# Fitting a nanobody to a Ferroplasma protein

The target is a nucleotide-binding domain containing protein from Ferroplasma sp.

Target sequence: MISIVVGSMTEITEKQIMYVQKSIANNRKSSKNTVVLYYLRDMHFNRIKNKNFLREISISDTLIMSGGETAYSLLDASGFDYLISGEQIMPLISTGIISGGLFNGLHYIIKGGSIGEIDIYEKMIEYAAENFGTG

Starting nanobody: EVQLAESGGGLVEPGGSLRLSCAASGRTISYDILGWGRQAPGKQRELVATIGPGGDTIYVDSVKGRFTISRDNAKNTVYLQMNSLKPEDTAVYYCNALSLNDDGRFTLSWGQGTQVTVSS

The site combines a helix face, running from E14 to N26, with a strand from V36 to Y39. The target's R28, R41, R47 and E56 add charge around them. The nanobody meets the helix with its framework and its binding loops, CDR1, CDR2 and CDR3, and also lays CDR3 along the strand. Residues are numbered sequentially along each chain, rather than by an antibody scheme.

All structures and binding effects here are computed, and none is measured in a laboratory.

## Trial 1: R105→H

Problem: Can histidine stand in for the binder's R105 in CDR3?

Solution: The mutation is predicted to impair binding severely. R105 rests against the target's V36 and Y38 and forms a salt bridge with E56, whereas the variant cannot be placed reliably. Histidine, shorter and mostly neutral, probably cannot supply that charge pairing.

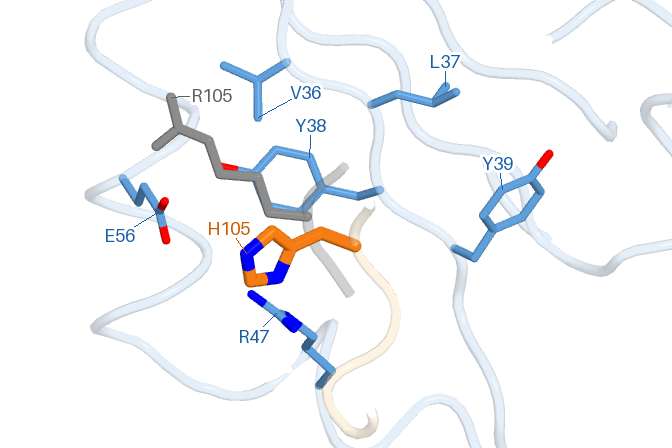
R105→H near target V36, Y38 and E56, with the old side chain gray, the new one orange and target residues blue. In every panel, a dashed line is a polar contact in that particular model; the text goes by what most predictions agree on, which may be fewer bonds.

## Trial 2: L108→F

Problem: What does an aromatic ring do in place of L108 in CDR3?

Solution: It brings a predicted loss. Leucine touches Q21, I24 and A25 on the target helix, and phenylalanine keeps Q21 and A25 but loses I24. A flat, rigid ring may follow this surface less well.

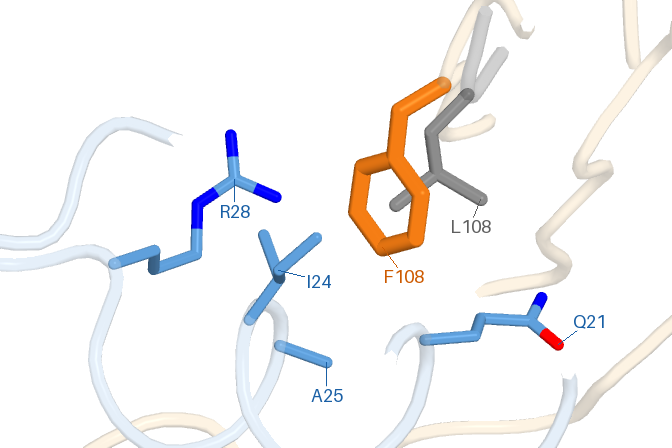
L108→F beside target Q21, I24, A25 and R28.

## Trial 3: D56→N

Problem: Does neutralizing D56 in CDR2 to asparagine matter?

Solution: Predicted binding is about the same, so aspartate stays. D56 lies against the target's K15, close to the like charge of E14. Asparagine hydrogen-bonds to E14 and touches both K15 and M18, but the binder's L108 loses contact with target Q21. These changes may offset each other.

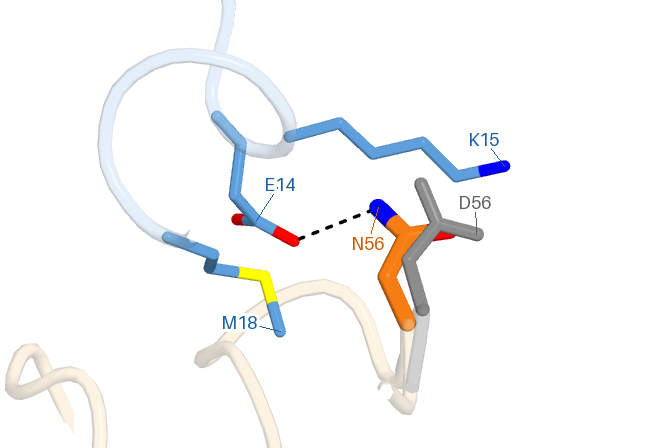
D56→N with target E14, K15 and M18.

## Trial 4: I51→L

Problem: What follows when I51→L moves a side-chain branch in CDR2?

Solution: The variant is roughly level by the score and is not kept. Either residue only grazes the target's M18, so the interface probably has little chance to distinguish them.

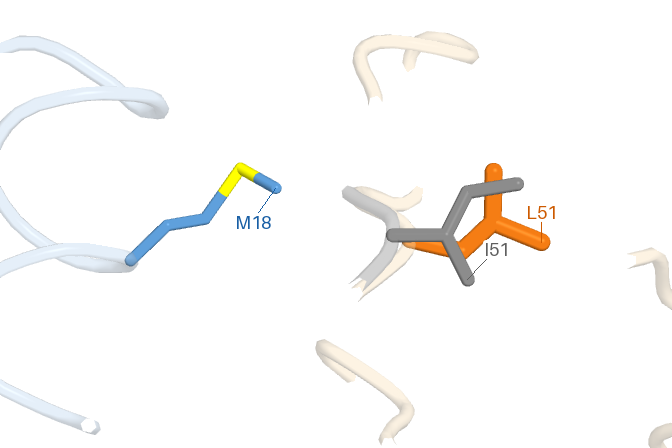
I51→L near target M18.

## Trial 5: G54→M

Problem: How does methionine fare in place of G54 in CDR2?

Solution: It is inferior by the score. Glycine makes a backbone hydrogen bond to the target's E14, while methionine loses the bond and merely brushes that residue. Accommodating a long side chain may shift the loop.

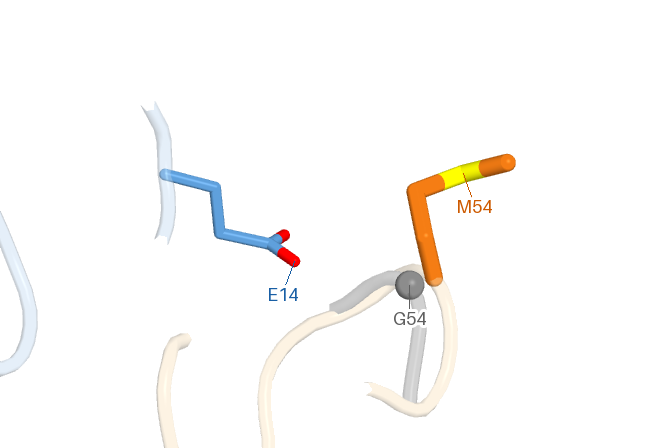
G54→M beside target E14.

## Trial 6: L34→F

Problem: What comes of enlarging L34 in CDR1 to phenylalanine?

Solution: This is predicted to impair binding. Both side chains make only glancing contact with the target's Q21, so the contacts do not explain the result.

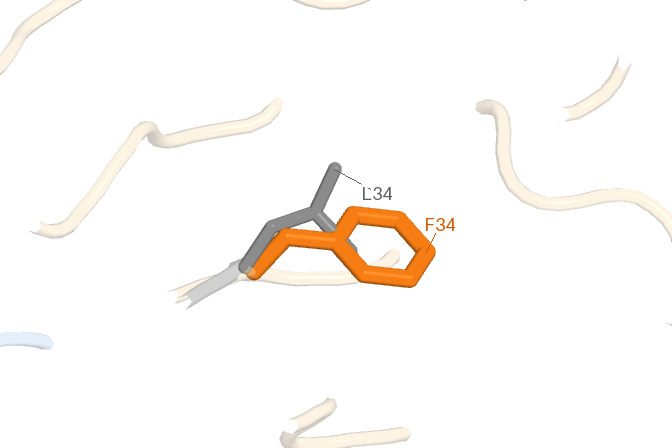
L34→F, with no target residue close enough to be drawn.

## Trial 7: L108→M

Problem: How does unbranched methionine compare with L108 in CDR3?

Solution: It is predicted to improve binding, and the variant becomes the running best. Methionine keeps leucine's contacts with the target's Q21, I24 and A25. Elsewhere, binder Q44 gains a hydrogen bond to target R28, while binder L47 loses contact with target K22. The flexible chain may let the nanobody settle differently while covering the same patch of helix.

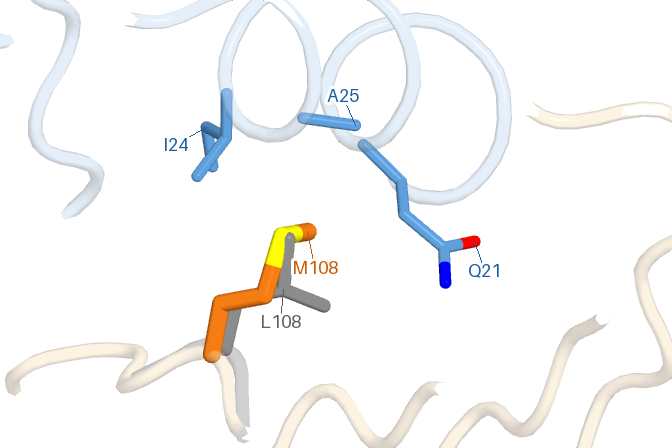
L108→M against target Q21, I24 and A25.

## Trial 8: R105→S

Problem: With M108 in place, what does a small polar serine do at R105 in CDR3?

Solution: The predicted loss is large. Arginine's packing against target V36 and Y38 and its salt bridge to E56 give way to a complex with no dependable arrangement. Like histidine, serine probably lacks the necessary reach and charge.

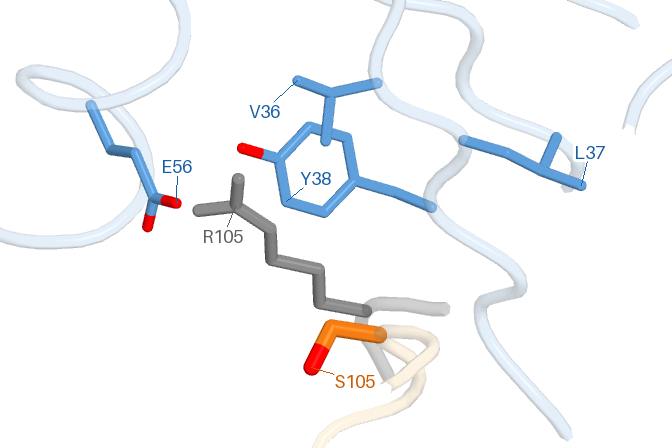
R105→S near target V36, L37, Y38 and E56.

## Trial 9: I33→R and L98→W

Problem: What happens when I33→R in CDR1 accompanies L98→W in CDR3?

Solution: The pair is far inferior by the score. In the running best, I33 touches target I17 and M18, and L98 touches target Q21 and I24. The variant's position on the target is uncertain. A charge against hydrophobic residues or an oversized ring could be responsible, but neither mutation is tested alone.

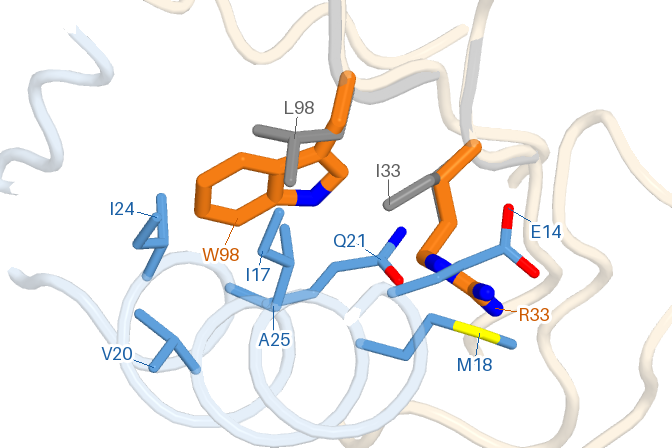
I33→R and L98→W, laid onto the earlier design's pose, near target I17, M18, Q21 and I24.

## Trial 10: N96→Q

Problem: Does lengthening N96 in CDR3 to glutamine make a difference?

Solution: It is predicted to impair binding greatly. Asparagine hydrogen-bonds to the target's Q21, and with glutamine no trustworthy binding mode emerges. Both carry an amide, which suggests that the distance from backbone to amide matters here.

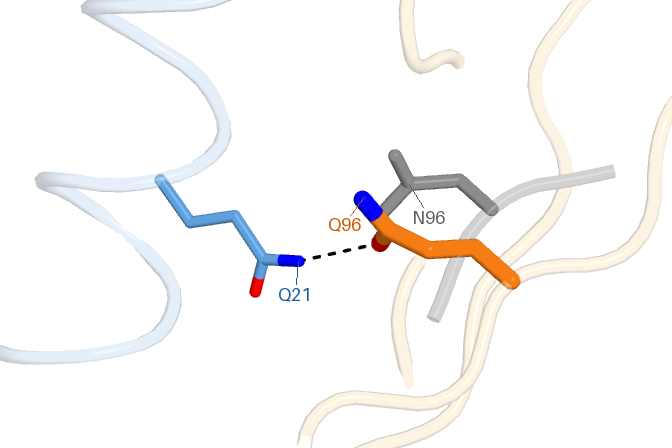
N96→Q beside target Q21.

## Trial 11: M108→Y

Problem: How does tyrosine serve in place of M108 in CDR3?

Solution: A large predicted loss follows. Methionine covers the target's Q21, I24 and A25, but the tyrosine variant finds no convincing placement. Together with the phenylalanine result, this suggests that the patch suits a pliable, nonaromatic chain.

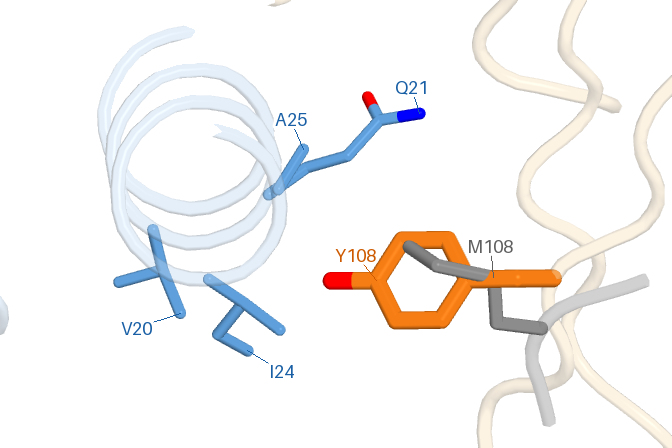
M108→Y near target V20, Q21, I24 and A25.

## Trial 12: L100→I

Problem: Is isoleucine interchangeable with L100 in CDR3?

Solution: Isoleucine is inferior by the score. Both residues lie against the target's Y39, but the binder's D102 loses a backbone hydrogen bond to target R47. Branching closer to the backbone may alter the neighboring stretch of loop.

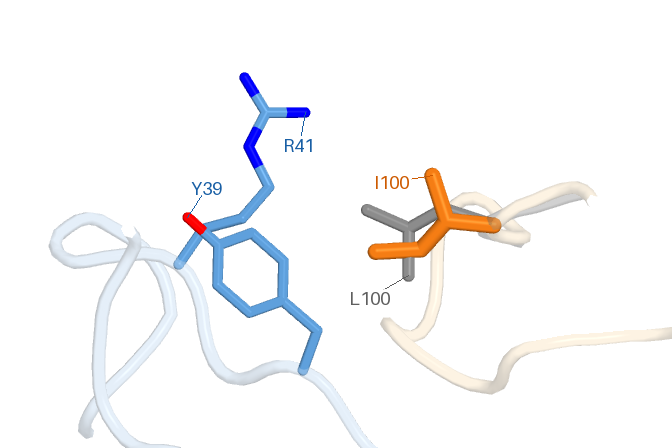
L100→I with target Y39 and R41.

## Trial 13: G54→P and G104→A

Problem: What results from replacing two glycines, with G54→P in CDR2 and G104→A in CDR3?

Solution: Together they are predicted to impair binding sharply. Proline touches the target's E14 but loses glycine's backbone hydrogen bond, and binder Q44 loses its bond to target R28. Alanine preserves the backbone pairing with target Y39. Proline, which restricts the backbone and has no amide hydrogen, is the likelier cause, though this trial alone cannot separate the two.

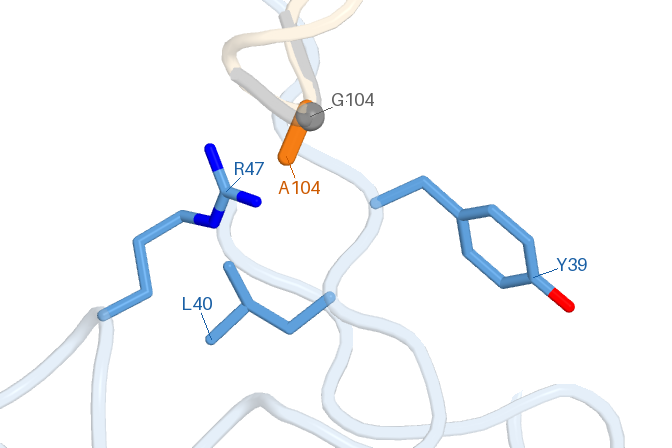
G104→A near target Y39, L40 and R47.

## Trial 14: G104→A

Problem: What does G104→A in CDR3 do by itself?

Solution: Predicted binding is essentially unchanged, and glycine stays. The backbone hydrogen bond with the target's Y39 persists with the added methyl group. This points to proline, alone or in combination with alanine, as the source of the previous loss.

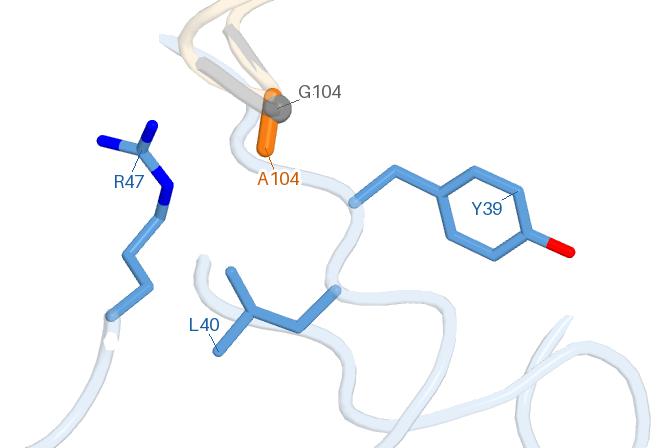
G104→A beside target Y39, L40 and R47.

## Trial 15: G54→S and R105→K

Problem: How does the binder respond to G54→S in CDR2 with R105→K in CDR3?

Solution: The pair gives a predicted gain, and both mutations join M108 in the running best. Serine retains the backbone hydrogen bond to the target's E14 and adds a side-chain bond to it. Lysine, long and positive like arginine, preserves the packing against target V36 and Y38 and the salt bridge with E56. The new hydrogen bond is a plausible reason, but neither mutation can be credited separately.

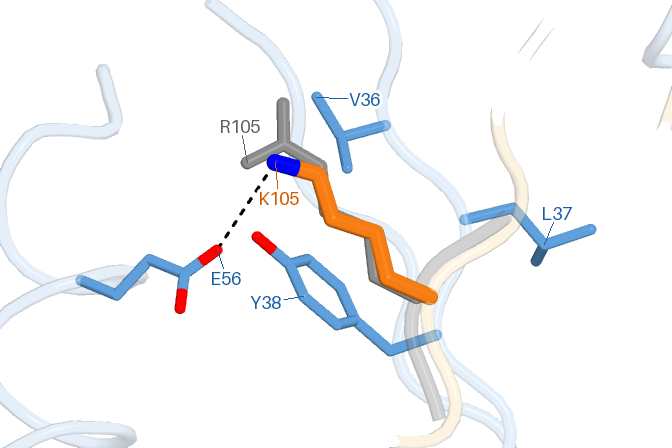
R105→K with target V36, L37, Y38 and E56.

## Trial 16: I33→V and T50→I

Problem: What is the effect of trimming I33 to valine in CDR1 while changing T50 to isoleucine in CDR2?

Solution: By the score, the variant is inferior to the running best. Valine keeps target M18 and gains packing and a backbone hydrogen bond at Q21, but gives up I17. Binder position 50 trades target Q21 for M18, and binder D102 loses a backbone hydrogen bond to target H44. Reduced hydrophobic cover of I17 may contribute, although the two mutations' effects remain entangled.

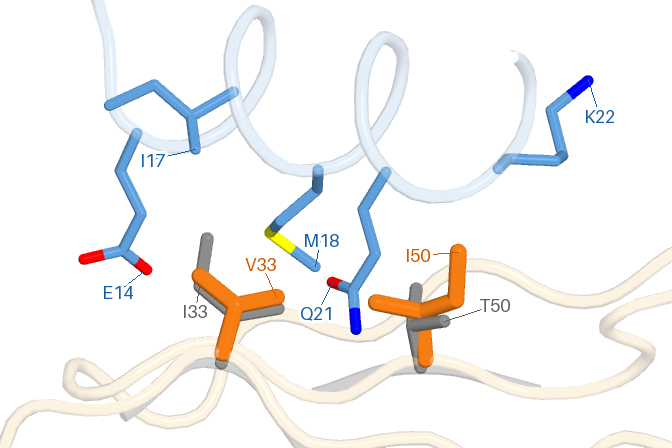
I33→V and T50→I near target I17, M18 and Q21.

## Trial 17: L98→F

Problem: What does phenylalanine do in place of L98 in CDR3?

Solution: It is superior by the score and enters the running best. The ring keeps leucine's contacts with target Q21 and I24 and also reaches I17 and L37, so it probably fills space between helix and strand. Binder L47 gains a backbone hydrogen bond to target N26. The bond from binder D102 to target H44 is lost here too, which suggests it is dispensable.

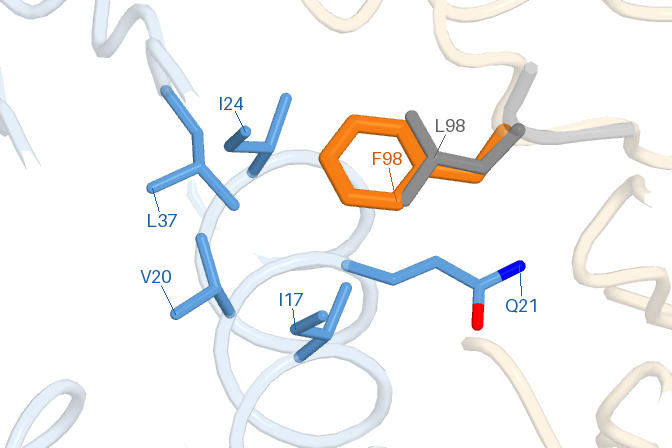
L98→F among target I17, V20, Q21, I24 and L37.

## The design with G54→S, L98→F, R105→K and L108→M

The overall best carries these four mutations. It is far superior to the start by the score, and its interface is predicted with confidence.

Final sequence: EVQLAESGGGLVEPGGSLRLSCAASGRTISYDILGWGRQAPGKQRELVATIGPSGDTIYVDSVKGRFTISRDNAKNTVYLQMNSLKPEDTAVYYCNAFSLNDDGKFTMSWGQGTQVTVSS

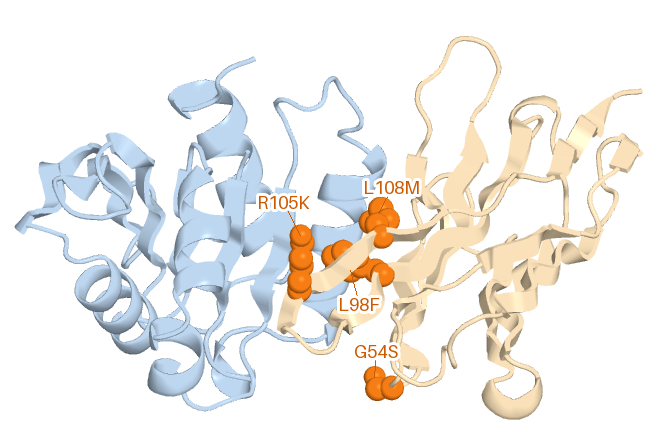
The whole final complex, with the target pale blue, the binder pale orange and side chains that differ from the start as orange spheres.

## What this target wants from a binder

Along the target strand, the predictions favor a CDR3 that pairs backbone to backbone, through binder G104 with target Y39 and binder F106 with target L37. Alanine is tolerated at 104, and leucine is preferred to isoleucine at 100. Binder position 105 calls for a long, positive side chain that crosses target V36 and Y38 to reach E56.

Along the helix, they favor hydrophobic cover from binder I33, L47, I58 and W110, with flexible methionine at 108 and phenylalanine at 98 bridging to the strand. Short polar residues supply hydrogen bonds: binder N96 to target Q21, and binder S54, tested only alongside K105, to target E14.

The predictions argue against histidine or serine at binder position 105, aromatic rings at 108, a longer amide at 96, phenylalanine at 34, and methionine or probably proline at 54. They also disfavor I33→R with L98→W, and I33→V with T50→I. Added bulk is favored where it reaches new target surface while keeping the residue's existing contacts.